Scientist: The target is ribosome-binding factor A from Alphaproteobacteria: MRVCLSPRCLKVGEEIKRSLATLLQEPSAIDPMLEGVSLTITETQMSTDVKTARIFLLPLAGKNKGQIIHHLNENKSKIRKLLAKKVYLKHIPQLIFVLDDRFHKNDRINSILKQDTPNSSSNSPINKSDE

The starting design is a 91-residue minibinder: SHMARSLIRAMRRLMREFERTLREYKKVGGDISDMRRIYNRYRRAILKIIKEIKKDPEDEEILNEGFDLYSELLQTYLKLEDDYEEYKDAQ

Backbone model:
């Protein structure tokens, strides 16, 4: 997905972020399995065709993160319908909920991928494009 | 439980196979729509394993490990898809 960085896309992303933050204050209203969950939306990214939004989340508690993301994505259509009632947008994008773990989870996968090519093609500590 | 641990090991094997499969697919310049098809096949297999773990709720920690692995599958796919799109755009 290419991220749209236009001023219009940034405004739409912020509107979605704000409205979702309100909806997710009590996530048990979305799914009872989310009872007692507290989470923060850290970023929204719009696709260039404005049809998809990636919603980056940081759960306050460090456990059950995968379950939280799963239940949010299982309810993405319901959340999108609720979002449509709160925002004035011509088209509401499809939602993808993603854990905000930009500091360390991808390092393990990158380490596995780099096992086969440890040579000079990667001089930086982390190389996001090593194929 | 012994069963739940065996299921986690199977899931970790599927994760390794998925990463290897997508890495090889990118090397041969495959179509991006096939990457999504491959992801969905592994996603469904991993979800079936999680459902089996849920049948025996002996250890909530094992189930949470299963869902963490499932979340990693999505993140791995999104990163590899974005990297491949960027590579193709540079061509």
């Amino acid at each position: 997905m290419r991220v749209c960085l236009s001023p219009r896309c940034l405004k739409v992303g912020e509107e979605i972020k704000r409205s979702l933050a309100t909806l997710l204050q009590e996530p048990s209203a979305i799914d009872p399995m989310l009872e007692g969950v507290s989470l923060t939306i850290t970023e929204t990214q719009m696709s260039t065709d404005v049809k998809t939004a990636r919603i980056f989340l940081l759960p306050l508690a460090g456990k059950n993160k995968g379950q939280i993301i799963h239940h949010l994505n299982e309810n993405k259509s319901k959340i999108r319908k609720l979002l449509a009632k709160k925002v004035y947008l011509k088209h509401i994008p499809q939602l993808i909920f993603v854990l905000d773990d930009r500091f360390h989870k991808n390092d393990r996968i990158n380490s596995i991928l780099k096992q086969d090519t440890p040579n000079s093609s990667s001089n930086s500590p982390i190389n996001k494009s090593d194929e | 439980s012994h069963m739940a641990r065996s299921l986690i090991r199977a899931m970790r094997r599927l994760m390794r196979e998925f990463e290897r499969t997508l890495r090889e697919y990118k090397k041969v310049g495959g179509d991006i729509s096939d990457m999504r098809r491959i992801y969905n096949r592994y996603r469904r297999a991993i979800l079936k394993i999680i459902k089996e773990i849920k049948k025996d709720p002996e250890d909530e920690e094992i189930l949470n490990e299963g869902f963490d692995l499932y979340s990693e599958l999505l993140q791995t796919y999104l990163k590899l898809e974005d990297d491949y799109e960027e590579y193709k755009d540079a061509q």

Where do they meet?

Colleague: The binder's third helix runs from the target's N64–H70 stretch, past strand residues L99 and R54, to M1 and R2. All structures and binding effects here are computed estimates, untested by experiment. We compare each binder mutant with the baseline, the best design so far.

Scientist: Binder Y70 rests against target H70, while E17, T76 and Y87 have no steady contact. What happens to predicted binding with E17K+Y70F+T76I+Y87F?

Colleague: It's roughly unchanged, so the baseline stays. The pose shifts, F70 still meets target H70, and I76 grazes target I112. The tyrosine hydroxyl seems dispensable.

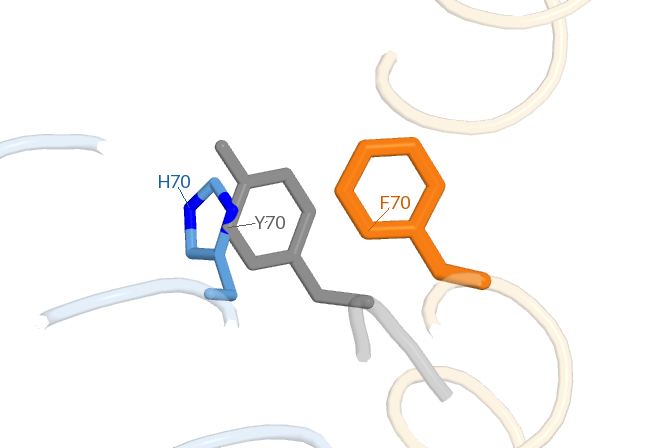
Y70F beside target H70, with the old side chain gray, the new one orange and target residues blue. The close-ups each come from a single predicted structure, whose polar contacts are dashed; the description keeps to bonds found in a majority of the models.

Scientist: Binder L78 leans on target R54, E81 brushes target M1 and R54, and R23 and D83 lack steady contacts. Would R23H+L78F+E81V+D83Q be expected to bind less well?

Colleague: Yes, much weaker binding is predicted, with no reliable placement. Added bulk or lost charge near target R54 could be responsible, but the mutations aren't separable.

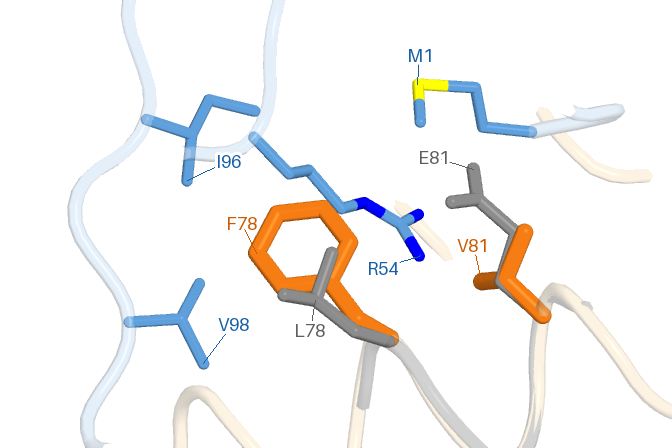
L78F and E81V laid onto the earlier pose, near target M1, R54, I96 and V98.

Scientist: Binder F67 lies against target G66, Q67 and H70; S71 grazes target G66, I69 and L99; Q75 hydrogen-bonds to target L99's backbone; K26 has no steady partner. Is K26I+F67W+S71F+Q75S predicted to bind weaker or stronger?

Colleague: Weaker, most likely, and its position is uncertain. Larger rings at 67 and 71 may crowd the site, though the lost glutamine could also matter.

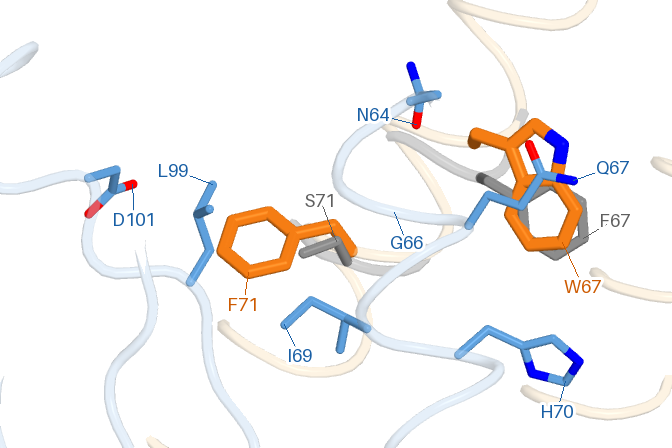
F67W and S71F near target G66, Q67, I69, H70 and L99.

Scientist: Would Q75Y alone, replacing that hydrogen-bonding glutamine, be a gain or a loss?

Colleague: A predicted gain, and our new baseline. The pose shifts and Y75 settles against target D101. The ring's broader surface may compensate for the lost bond.

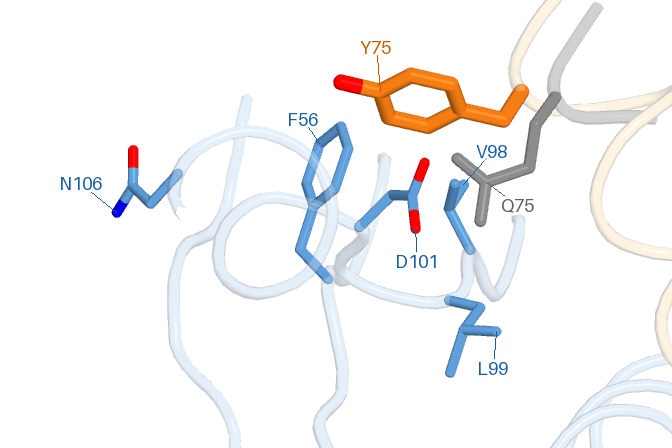
Q75Y among target F56, V98, L99, D101 and N106.

Scientist: Binder E81 now forms a salt bridge with target R54. Before I order E81F, is it expected to hurt binding?

Colleague: Yes, predicted binding suffers badly, and no dependable complex emerges. A bulky, uncharged ring is probably a poor substitute for glutamate beside arginine.

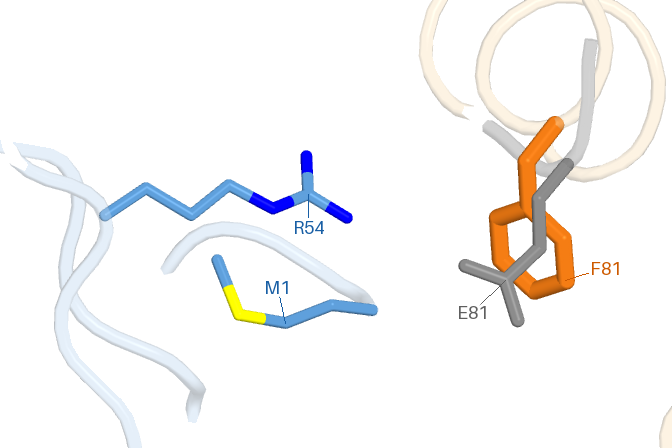
E81F laid onto the earlier pose, near target M1 and R54.

Scientist: Binder D68 hydrogen-bonds to target G66's backbone. Your verdict on D68H: tighter, looser or the same?

Colleague: Much looser in the prediction, with no trustworthy pose. A short side chain that accepts a backbone hydrogen bond probably fits where a ring cannot.

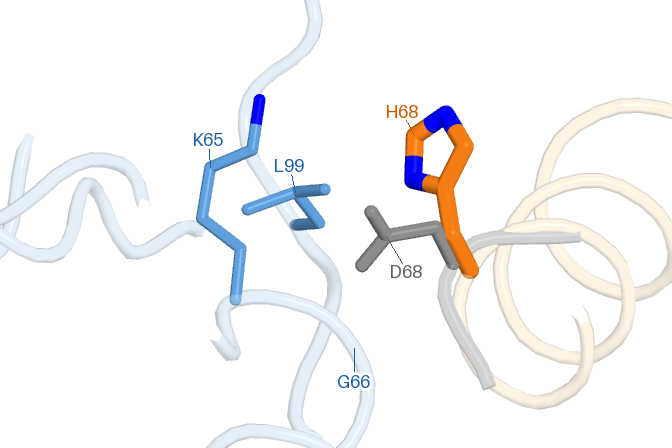
D68H laid onto the earlier pose, near target K65, G66 and L99.

Scientist: Binder N64 hydrogen-bonds to the target's own N64, F67 covers target G66, Q67 and H70, L74 skims target N73 and I96–V98, and Y75 meets target D101. What happens with N64D+F67L+L74S+Y75V?

Colleague: Predicted binding gets far weaker, and the placement becomes unreliable. Shrinking several side chains probably strips away packing, but no single mutation can be blamed.

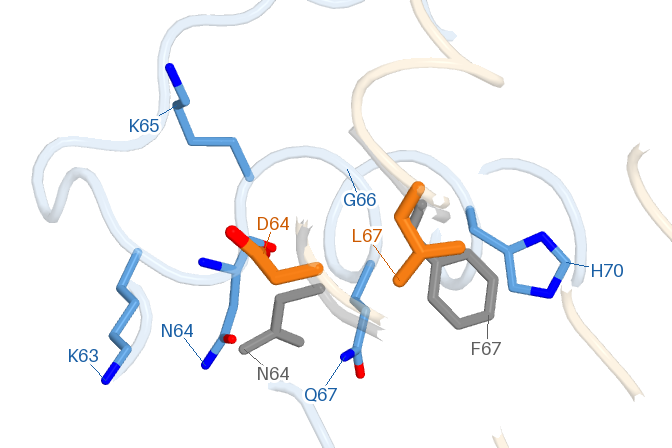
F67L and N64D laid onto the earlier pose, near target N64, G66, Q67 and H70.

Scientist: Binder L78 sits against target R54 and V98. Would L78V be expected to bind less well?

Colleague: Yes, weaker binding is predicted. In a shifted pose, V78 keeps target R54 but loses V98, while binder Y75 picks up target F56. Valine may be too short to span the strands.

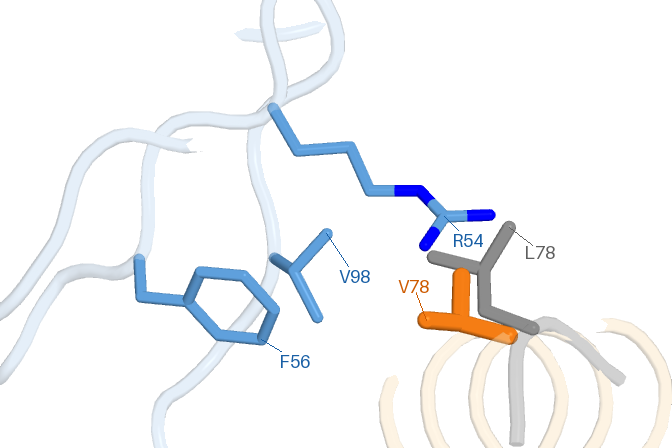
L78V near target R54, F56 and V98.

Scientist: Binder T21, in the first helix, has no steady target contact. Is T21I predicted to bind weaker or stronger?

Colleague: Much weaker, the prediction suggests, with no settled pose. The contacts don't explain this; the binder's own helix packing might be disturbed.

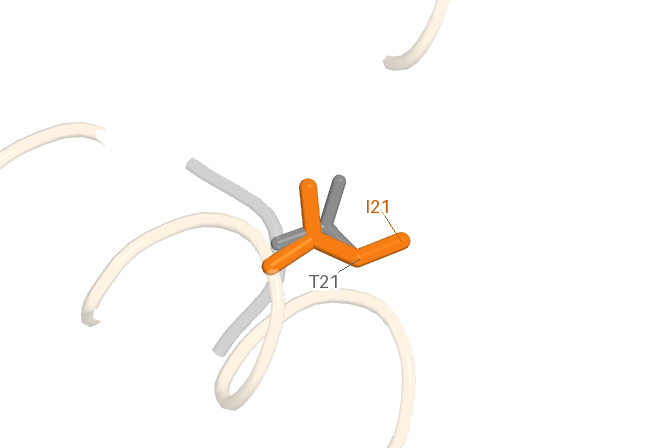
T21I laid onto the earlier pose, with no target residue close enough to draw.

Scientist: Back to binder F67, against target G66, Q67 and H70. Would F67S be a gain or a loss?

Colleague: A large predicted loss, leaving the docking uncertain. Glycine has no side chain, so it exposes a flat patch that phenylalanine can cover and serine probably cannot.

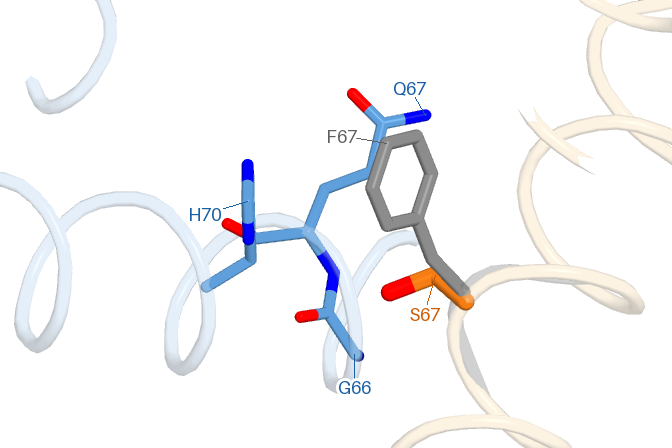
F67S laid onto the earlier pose, near target G66, Q67 and H70.

Scientist: F67H puts a different ring on that patch. Before I order it, does it hurt predicted binding?

Colleague: Yes, severely, again without a credible pose. A ring alone seems insufficient; phenylalanine's size and hydrophobicity probably both count.

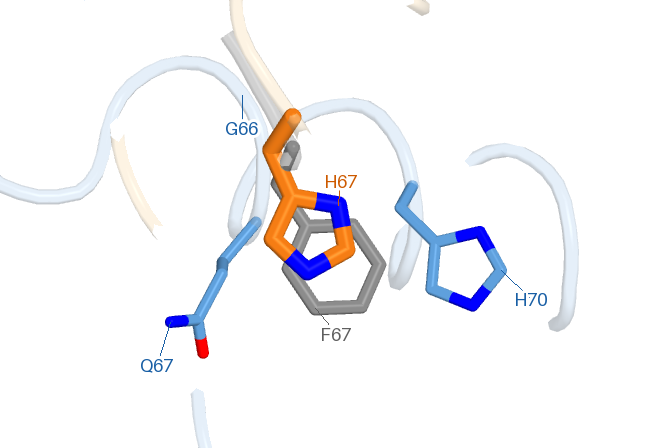
F67H laid onto the earlier pose, near target G66, Q67 and H70.

Scientist: Binder Y70 still rests against target H70. Give a verdict on Y70E: tighter, looser or the same?

Colleague: Much tighter, as modelled, so it becomes the baseline. E70 keeps the packing and adds a hydrogen bond to target H70, while binder R43, in the second helix, gains a salt bridge with target E74. This histidine seems to prefer a carboxylate partner to an aromatic one.

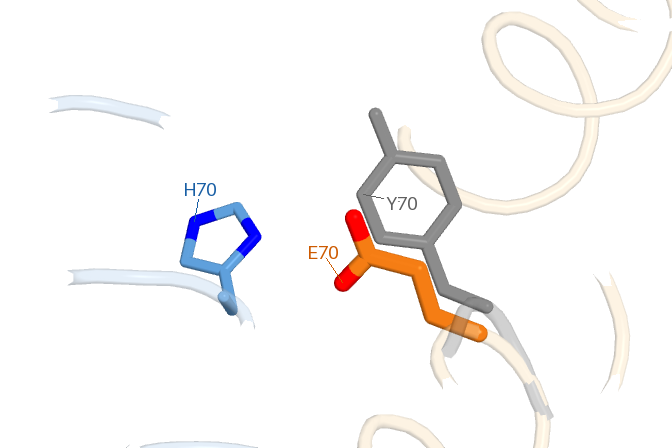
Y70E beside target H70.

Scientist: Binder D82 bonds to target M1's backbone and R54, E81 lightly touches both residues, E86 grazes target R2, and E60 has no steady contact. What happens with E60R+E81D+D82P+E86I?

Colleague: Predicted binding falls sharply, with no convincing arrangement. Proline removes the carboxylate at 82 and may bend the helix, though the other mutations could contribute.

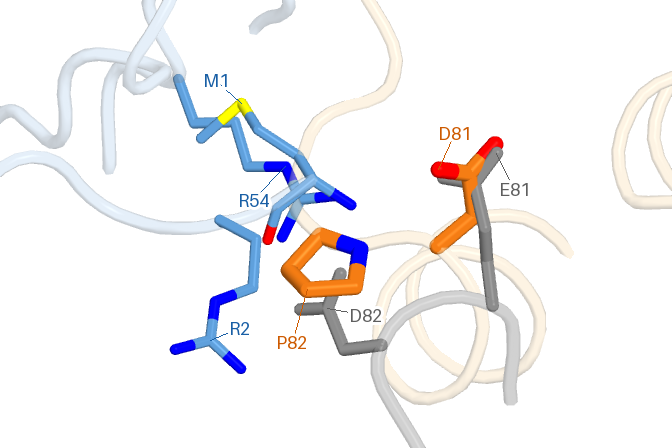
D82P and E81D laid onto the earlier pose, near target M1, R2 and R54.

Scientist: With binder E81 only brushing target M1 and R54, would E81P be expected to bind less well?

Colleague: Yes, far weaker binding is predicted, and the pose is unresolved. Proline cannot donate a helical backbone hydrogen bond, so distortion may add to the lost charge.

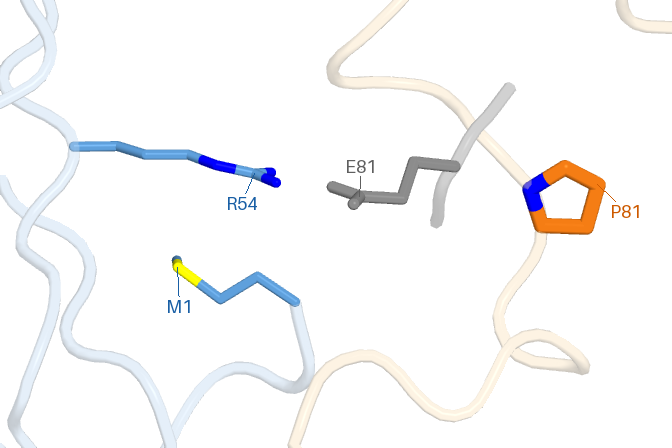
E81P laid onto the earlier pose, near target M1 and R54.

Scientist: Binder N64 hydrogen-bonds to target N64 and Q67, F67 covers the target's G66 patch, L74 meets target I96, and D82 holds target M1 and R54. Is N64T+F67T+L74V+D82L predicted to bind weaker or stronger?

Colleague: Much weaker, most likely; the prediction cannot place it with confidence. Replacing F67 might suffice, given the earlier mutants, but contacts all along the helix are at stake.

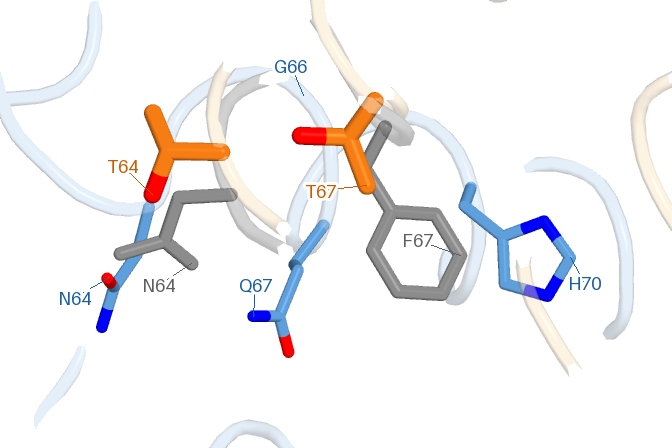
N64T and F67T laid onto the earlier pose, near target N64, G66, Q67 and H70.

Scientist: Would E81D alone, shortening the acid that brushes target M1 and R54, be a gain or a loss?

Colleague: A large predicted loss. D81 does bond to target M1's backbone and form a salt bridge with R54, and binder Y75 reaches target R102. But the pose shifts, and binder E85 loses its hydrogen bond to target M1. Charge alone seems insufficient at 81; glutamate's reach or helix preference may matter too.

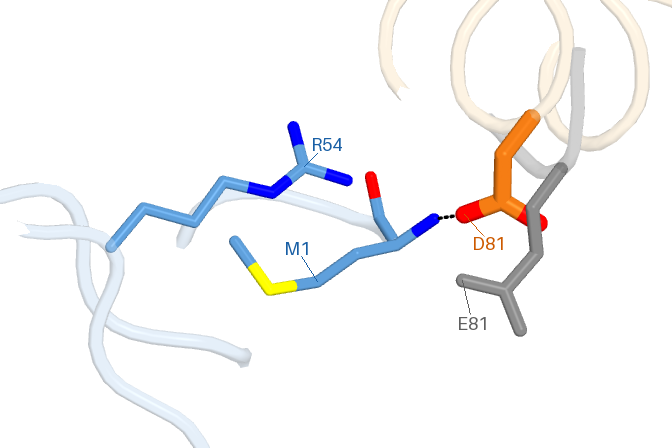
E81D near target M1 and R54.

Scientist: Binder D68 bonds to target G66's backbone, L74 meets target I96, L78 meets target R54, and E60 has no steady partner. Before I order E60A+D68N+L74I+L78V, does it hurt?

Colleague: Yes, predicted binding suffers. N68 and V78 keep those contacts, but the pose shifts: I74 and Y75 meet target V98, and S71 meets target I69 and L99. Binder D82 and E85 both lose their hydrogen bonds to target M1, which may outweigh the added packing.

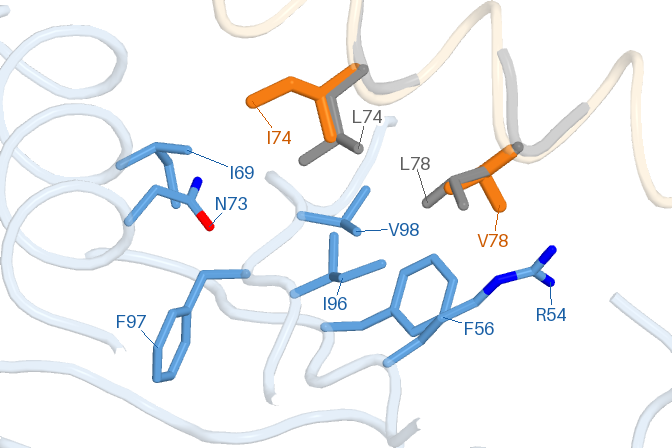
L74I and L78V, with the old binder laid onto the new pose, near target R54, I96 and V98.

Scientist: E60K reverses the charge at that binder position without steady contacts. Tighter, looser or the same?

Colleague: About the same in the prediction, so the baseline stays. The pose shifts, but K60 finds no lasting partner either, which probably explains the tolerance.

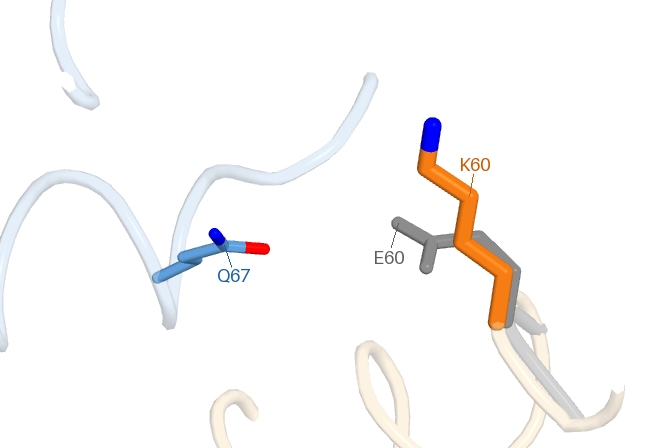
E60K near target Q67.

Scientist: Binder S71 grazes target G66, I69 and L99, Y75 now just skims target V98, and E17 and E60 lack steady contacts. What happens with E17K+E60S+S71A+Y75N?

Colleague: Predicted binding improves, and we carry it forward. A71 nestles against target L99, and N75 hydrogen-bonds to that residue's backbone, as the original glutamine did. K17 and S60 make no steady contact. A small nonpolar group and a short amide plausibly suit this strand edge, though no mutation is isolated.

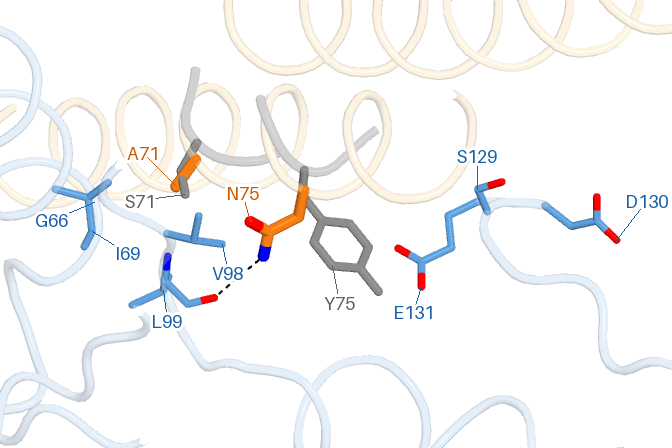
Y75N and S71A near target G66, I69, V98 and L99.

Scientist: Which design is best overall?

Colleague: That one, which is the start plus E17K+E60S+Y70E+S71A+Q75N. It has a confidently modelled interface and far better predicted binding than the start: SHMARSLIRAMRRLMRKFERTLREYKKVGGDISDMRRIYNRYRRAILKIIKEIKKDPEDSEILNEGFDLEAELLNTYLKLEDDYEEYKDAQ

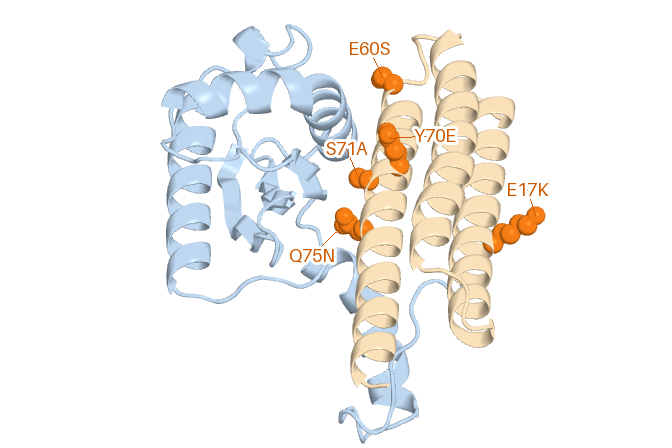
The final complex, with the target pale blue, the binder pale orange and side chains that differ from the start as orange spheres.

Scientist: So what does this target want from a binder?

Colleague: The predictions favor a helix with polar ends and close packing in between. At one end, binder F67 covers target G66, Q67 and H70, and E70 hydrogen-bonds to that histidine. Binder D68 engages target K65 and G66's backbone, N64 bonds to target N64 and Q67, and R43 pairs with target E74.

In the middle, they favor leucine at binder 78, against target R54 and V98, with L74 retained against target I96. Binder A71 and N75 suit target L99, although they succeed only within a group of mutations, and tyrosine at 75 beats glutamine earlier. At the other end, binder acids E81, D82, E85 and D89 engage target M1, R2 and R54.

The predictions disfavor small or polar replacements for binder F67, histidine at 68, valine at 78, proline in the binding helix, and every tried substitute for E81, even aspartate. Positions without target contacts need care too: binder 60 tolerates a charge reversal, but T21I is predicted to be very costly.